# Nanobody edits against an SCP2 domain-containing protein

The target is an SCP2 domain-containing protein from Alphaproteobacteria: MTSSEKLRHGTAAWFEMVGRAMCDAASHARLPNTLTVSLVERYTDGTALPNGLIQGLRFDIVSGSPTFRAGALPDERGDITIEITTAAARSLNLLLSTDPAYAATADHFLRSGAMRVDGDLSKLGAWLALVHDPIVARTL

The starting nanobody, numbered sequentially along its chain, is: EVQLVESGGGQVETGGSLRLSCQASGSVSLIRRNAWFRQRPGKEREFVATISVSDGSTTYGSSVKGRFTISRDNAKSTVYLQMNSLKPEDTAVYYCYADTRRRPSWGQGTQVTVSS

Backbone model:
Amino acid sequence: MTSSEKLRHGTAAWFEMVGRAMCDAASHARLPNTLTVSLVERYTDGTALPNGLIQGLRFDIVSGSPTFRAGALPDERGDITIEITTAAARSLNLLLSTDPAYAATADHFLRSGAMRVDGDLSKLGAWLALVHDPIVARTL
Amino acid sequence: EVQLVESGGGQVETGGSLRLSCQASGSVSLIRRNAWFRQRPGKEREFVATISVSDGSTTYGSSVKGRFTISRDNAKSTVYLQMNSLKPEDTAVYYCYADTRRRPSWGQGTQVTVSS
């Protein structure tokens, strides 16, 4: 059972939780040692975290080994880059993937420009689909 | 792969200046952005300054803005951090960072100590 501790969306503690959840899931997926890929998520209207970086996250798989850093540099890009408003990110992180509204809400944000995805998320692996709902369970 | 080597750290009095250098080698054409981070005693690593390779735009952490300047010599693949008006709270290990899109690269760090 995951921790019952809930964290306010968009805080440093929340991004730390997200990154740990991603690293844990990626580690259990037994990724190929040939896989090297990066993801950057950056809040387009984000404010600074205590470490001086913009609200967001960088997640890296290097030769199959996952790591992360809470916060993003200005204009930082990975192989996959997600640019999203704080409000859109919060809306999605309060909806379970099984909620019919989740896909519709994500589609709306993509069409409106509140969320942009550059690159191919499938390159991270199928394990990524398992990370969202545990994050939602821990998000205020 | 990119390797980064910092130099120029040392001890300086409050109000003094230091210039840090970071020499990149390896696949340097892949570097899209350079940055400096620092880790103060008992603190987590924090952002100091960054520079975009493509257009030279810069951004600074609020605690160093106006005092520190990041710059890059593209021909030498070298990044600099000019640190002026140094304060005791600037005492830290300073790390050079390069972003190549696929993976981050970090230098070994160089110690800066600002005495009262």

All structures and binding effects here are computed by a model rather than measured.

## Trial 1: Y97F

The starting nanobody is the first template. Its Y97, in CDR3, hydrogen-bonds to target R69 and E76 and rests against L73. What happens without the hydroxyl?

The edit is predicted to destabilize the complex greatly. F97 still meets L73 but makes neither hydrogen bond, and the binder's framework loses contacts with target N51 and L53. The hydroxyl probably helps seat the whole nanobody.

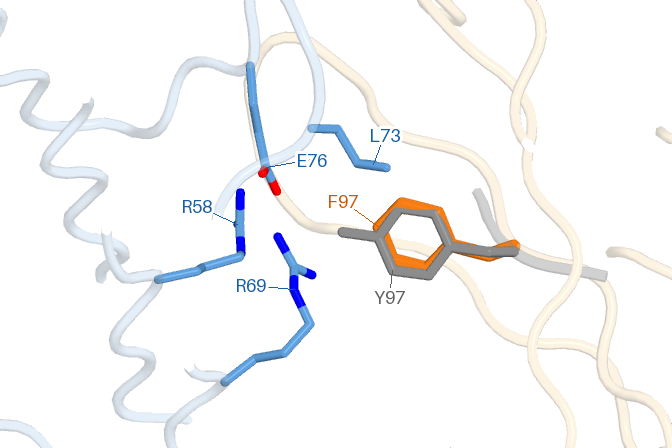
Y97F beside target R58, R69, L73 and E76, with the old side chain gray, the new one orange and target residues blue. Each close-up shows one of several predicted models, with close polar atoms joined by dashes; the text goes by what most predictions agree on, which may be fewer bonds.

## Trial 2: P104S

Binder P104, in CDR3, lies against target D60. How does serine compare?

Serine is predicted to stabilize the complex, and this variant becomes the template. S104 hydrogen-bonds to D60, plausibly giving the carboxylate a donor that proline cannot supply.

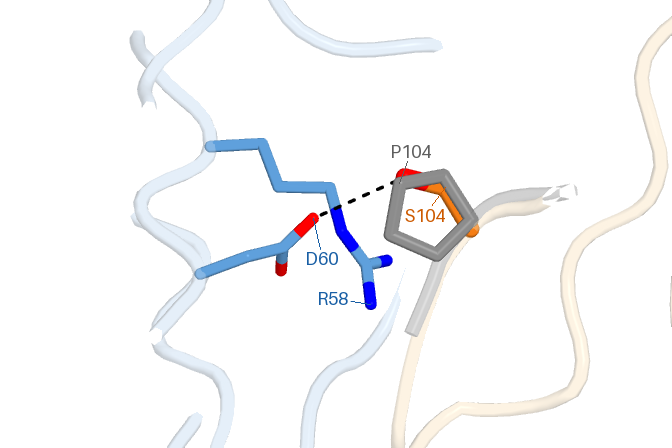
P104S with target R58 and D60.

## Trial 3: R102H

In CDR3, binder R102 touches target T36, forms a salt bridge with D79 and hydrogen-bonds through its backbone to S38. Can histidine stand in?

Predicted stability is essentially unchanged, and the template keeps R102. H102 sits against D79 and hydrogen-bonds to it, which may make up for the salt bridge.

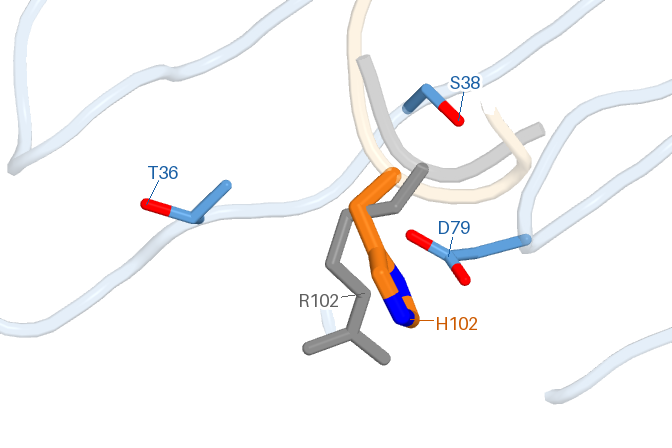
R102H with target T36, S38 and D79.

## Trial 4: R32N, A35S, T59G, Y97H

In the binder's CDR1, R32 has no consistent partner and A35 grazes target L73. T59 in CDR2 touches target P74, while Y97 contacts R69, L73 and E76. What do these edits do together?

They are predicted to destabilize the complex severely, leaving no reliable binding arrangement. Losing the tyrosine is a reasonable suspect after trial 1, but its share cannot be separated out.

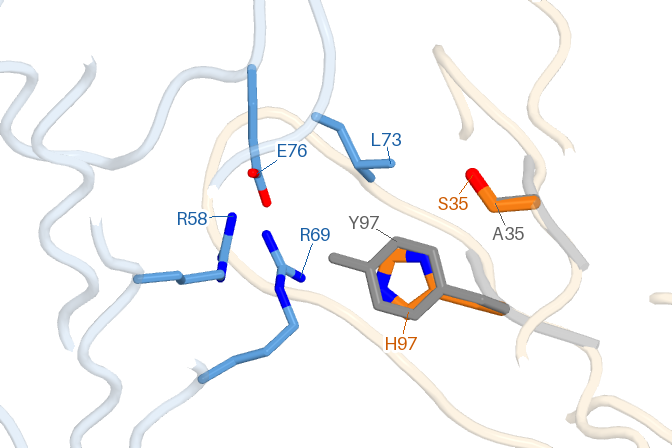
Y97H and A35S with target R58, R69, L73 and E76.

## Trial 5: R101L

The backbone of binder R101, in CDR3, hydrogen-bonds to target S38 and R58. The residue also lies against G78 and the similarly charged R77. Does leucine suit this spot?

A large destabilization is predicted. L101 only brushes target V62, its backbone bonds are gone, and binder R102 loses its salt bridge to D79. A branched hydrocarbon may fit these polar surroundings poorly and displace the loop.

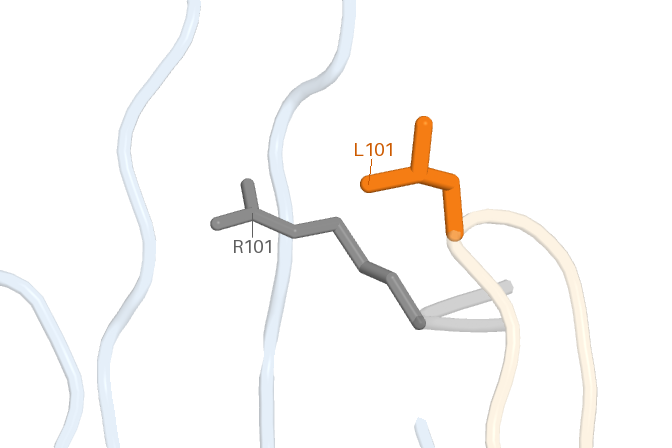
R101L, with the old binder overlaid on the new model and no target residue near enough to draw.

## Trial 6: S54D

Binder S54, in CDR2, has no lasting contact with the target. Does a negative charge here matter?

The edit is predicted to stabilize the complex and joins the template. D54 has no regular partner either, so the contacts do not explain the gain.

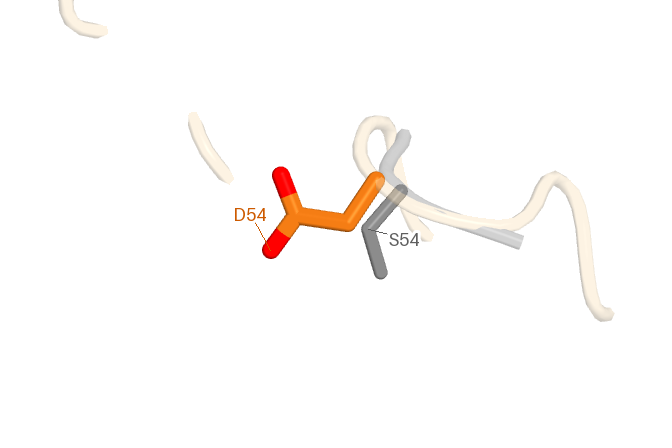
S54D, with no target residue near enough to draw.

## Trial 7: I31L, R33L, S52K, D54S

Binder R33, in CDR1, rests on target L73 and hydrogen-bonds to the backbone of P74. Binder I31 (CDR1), S52 and D54 (CDR2) have no consistent contacts. How does this combination fare?

It is predicted to destabilize the complex and is set aside. L33 meets target L73 and E76 but lacks the P74 bond, while K52 forms a salt bridge with D75. Binder R103 and S104 lose their contacts with target V62 and D60. These losses, along with undoing S54D, may outweigh the new salt bridge.

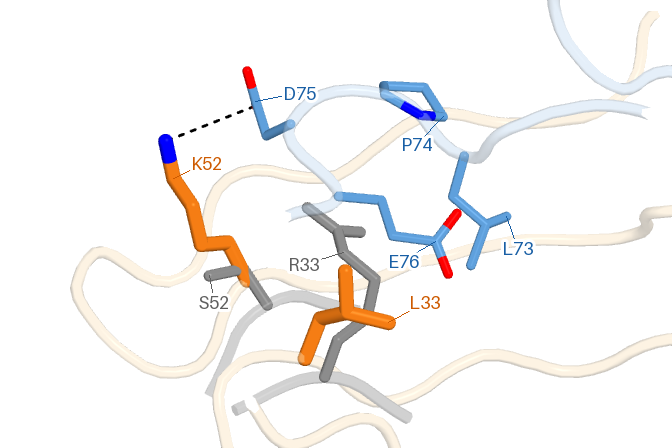
R33L and S52K with target L73, P74, D75 and E76.

## Trial 8: R101E

In the current template, R101 retains its earlier contacts, and also hydrogen-bonds to the backbone of target G78 and forms a salt bridge with D118. With target R77 so close, what does reversing the charge do?

The reversal is predicted to destabilize the complex, so R101 stays. E101 keeps the backbone bonds to S38 and R58 and pairs with R77, but gives up the G78 hydrogen bond and the D118 bridge. In this template, the exchange seems to cost more than it returns.

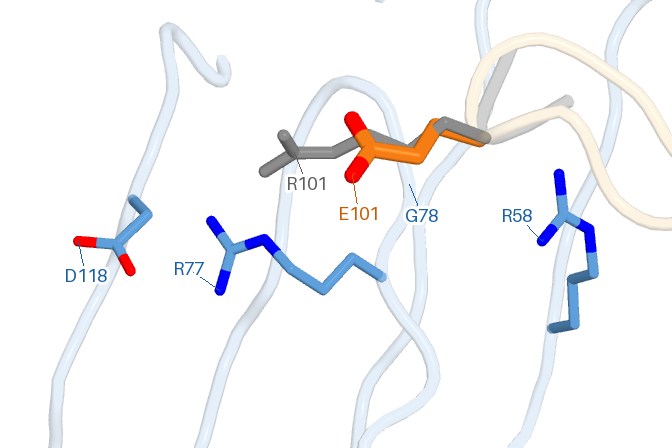
R101E with target R58, R77, G78 and D118.

## Trial 9: Y97L, D99Q, R102K, S104G

All of these positions lie in CDR3. Binder Y97 contacts target R69, L73 and E76, and D99 sits near the like charge of E76. Binder R102 meets target T36, S38 and D79, and S104 hydrogen-bonds to D60. What follows from replacing them all?

The set is predicted to destabilize the complex greatly, and the nanobody shifts. Q99 lies against E76, but L97 and K102 make only glancing contacts and G104 has no steady partner. Framework contacts with target N51 and L53 disappear, as in trial 1. That resemblance suggests a role for the missing tyrosine, without isolating it.

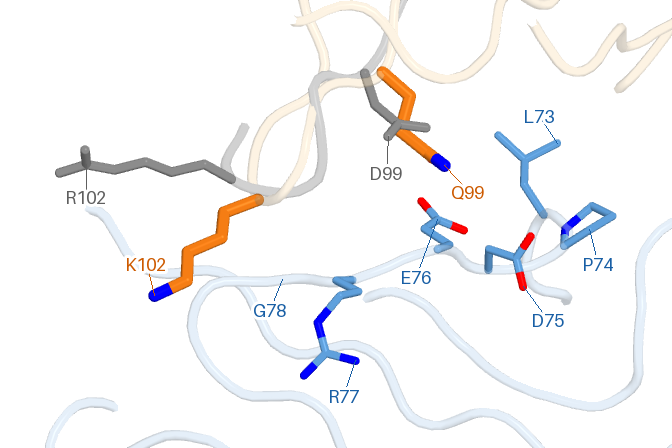
R102K and D99Q near target E76, R77 and G78, with the old binder overlaid on the new model.

## Trial 10: S52R, R101E, R103I, S104L

Binder S52 has no regular partner. In CDR3, R101 contacts target S38, R58, R77, G78 and D118, R103 touches V62, and S104 bonds to D60. What is the combined effect?

Together the edits are predicted to stabilize the complex, and all enter the template. R52 grazes target D75, E101 keeps the backbone bonds to S38 and R58, I103 settles against T36, and L104 against R58. Binder F37 gains contact with target L73, although Y97 loses its bond to R69 and R102 its bond to S38.

Since R101E alone was unfavorable, the other edits apparently offset it or change its setting. Nonpolar contact at binder 103 and 104 may contribute, but no single edit can be credited.

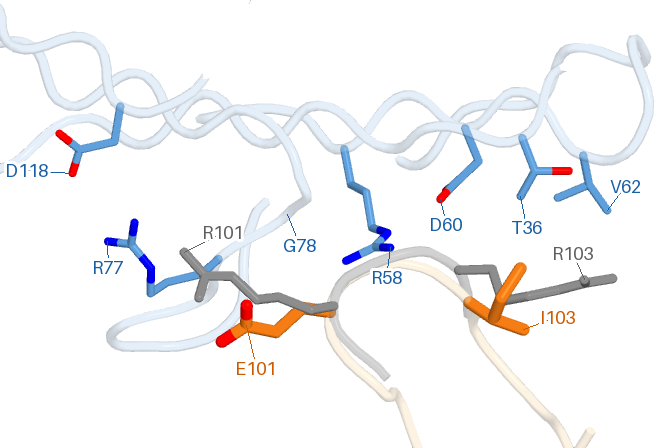
R101E and R103I with target T36, R58, V62, R77, G78 and D118.

## Trial 11: R33N, D99S, R102K, I103Q

Binder R33 holds target L73 and P74, D99 lies near E76, and I103 touches T36. Binder R102 contacts target T36, bridges to D79 and bonds through its backbone to R58. How does the complex respond?

A severe destabilization is predicted, and the model cannot place the nanobody with confidence. Disturbing CDR1 and CDR3 together may remove too much support, but the cause is unresolved.

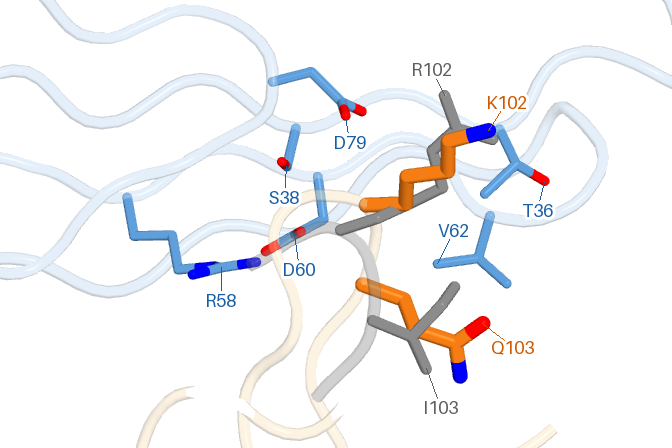
R102K and I103Q with target T36, S38, R58 and D79.

## Trial 12: T59A, R102W, I103T, L104I

Binder T59 touches target P74, while R102, I103 and L104 cover target D79, T36 and R58. What does this reshaping do?

It is predicted to destabilize the complex greatly, with no dependable arrangement to inspect. Tryptophan cannot form the D79 salt bridge, but the neutral R102H result suggests looking beyond charge. Its bulk, or the accompanying edits, could be responsible.

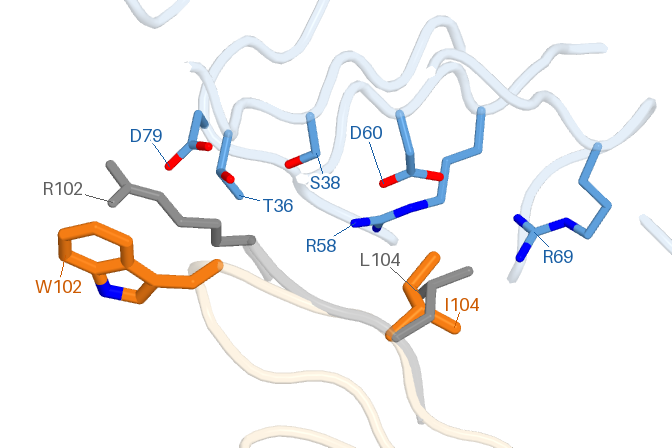
R102W and L104I overlaid on the template's model, near target T36, R58, D60 and D79.

## Trial 13: R33Y

Binder R33 lies along target L73 and hydrogen-bonds to the backbone of P74. Can tyrosine do the same job?

This edit alone is predicted to destabilize the complex severely, and no trustworthy placement emerges. A rigid ring probably cannot copy the way arginine's flexible chain follows L73 while reaching a backbone oxygen. It also removes a positive charge beside an acidic target loop.

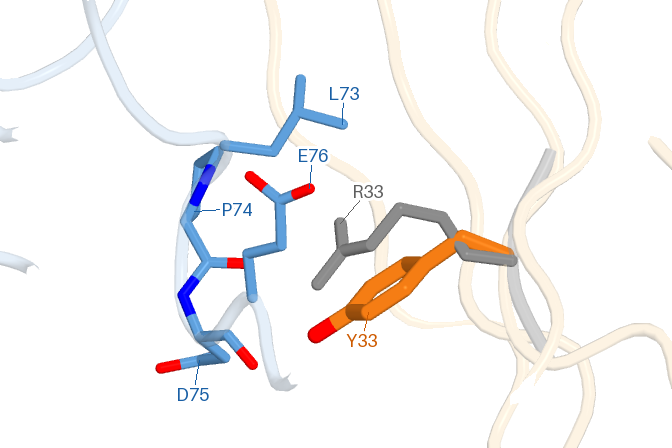
R33Y overlaid on the template's model, near target L73, P74, D75 and E76.

## Trial 14: R33Y, R52V, Y97L, I103T

Binder R33 contacts target L73 and P74, and R52 brushes D75. Binder Y97 meets target L73 and bonds to E76, while I103 touches T36. How does tyrosine at 33 fare in this company?

Again the predicted destabilization is large, and the nanobody's position is uncertain. R33Y did this by itself, so the result says little about the other edits beyond their failure to rescue it.

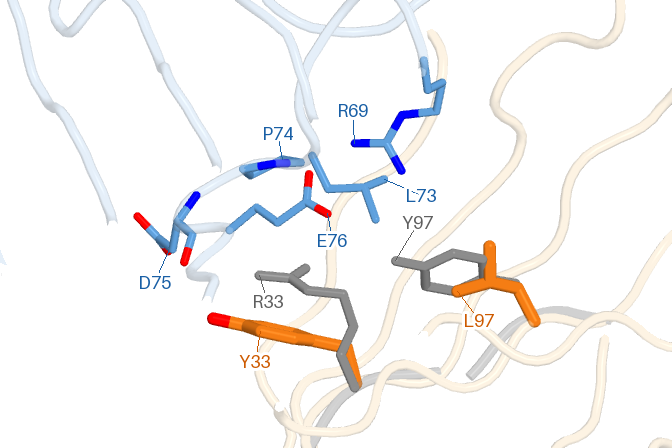
R33Y and Y97L overlaid on the template's model, near target R69, L73, P74 and E76.

## Trial 15: L104E

Binder L104 rests against the positively charged target R58. What does glutamate do here?

Glutamate is predicted to destabilize the complex greatly. The nanobody shifts and E104 lies against target R69 instead. Binder R33 loses its bond to P74, and binder E46 and F47 lose contacts with N51. Repulsion from target D60, which both proline and serine contacted from this position, is a plausible cause.

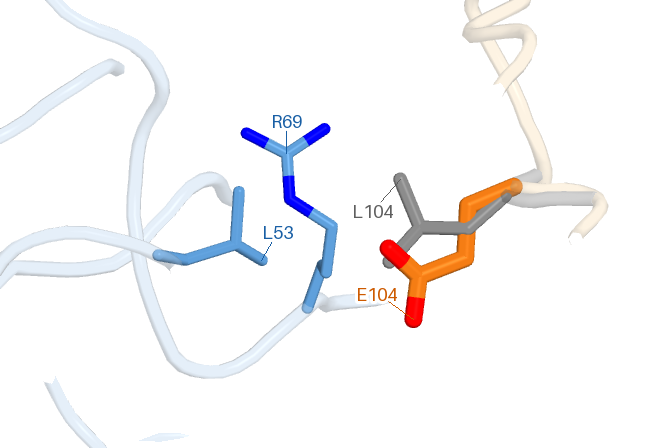
L104E near target L53 and R69, with the old binder overlaid on the new model.

## Trial 16: R33Y, T50K, T59W, L104M

Binder R33 and the CDR2 residues T50 and T59 all contact target P74, while L104 meets R58. What comes of these substitutions?

They are predicted to destabilize the complex severely, leaving no credible arrangement. Larger side chains may crowd P74, but R33Y alone could account for the outcome.

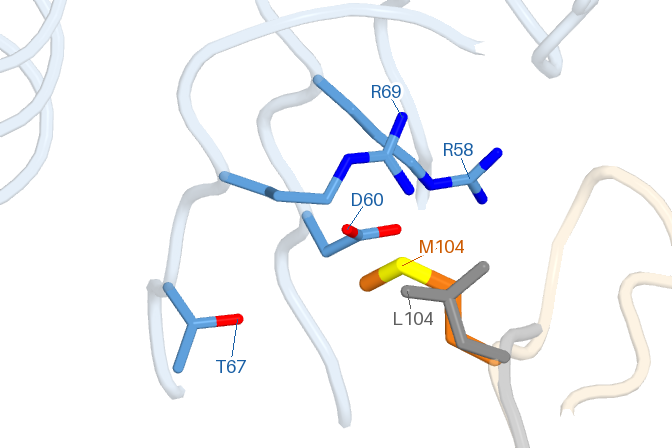
L104M overlaid on the template's model, near target R58, D60, T67 and R69.

## What this target wants from a binder

The best design is the template from trial 10, which differs from the start by S52R, S54D, R101E, R103I and P104L. It has a confidently modelled interface and is predicted to form a far more stable complex.

Its sequence is: EVQLVESGGGQVETGGSLRLSCQASGSVSLIRRNAWFRQRPGKEREFVATIRVDDGSTTYGSSVKGRFTISRDNAKSTVYLQMNSLKPEDTAVYYCYADTERILSWGQGTQVTVSS

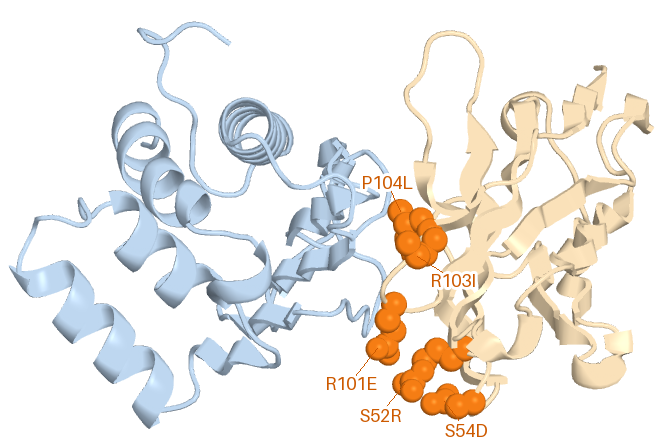
The whole final complex, with the target pale blue, the binder pale orange and side chains that differ from the start as orange spheres.

The predictions favor a close fit around the target's L73–E76 loop. Binder R33 supplies a flexible, positive donor for the P74 backbone, and Y97 supplies a ring against L73 and a hydroxyl for E76. Small threonines at binder 50 and 59 meet P74. The framework takes part too, with aromatic F37 and F47 covering target L53 and L73, and the F47 backbone bonding to N51.

In CDR3, the favored designs keep backbone bonds from binder 101 to target S38 and R58. Arginine serves there, while glutamate succeeds only alongside other edits. Binder 102 suits a hydrogen-bond donor for target D79, either arginine or histidine. Position 104 favors an uncharged residue: serine facing target D60 or, in the best combination, leucine against R58 with I103 against T36. Binder D54 is also favored, for reasons the contacts do not reveal.

The predictions argue against removing the Y97 hydroxyl, and against tyrosine at binder 33, leucine at 101 or glutamate at 104. They also discourage choosing a charge from one neighbor alone, since the target's R58 and R77 share their surroundings with acidic residues.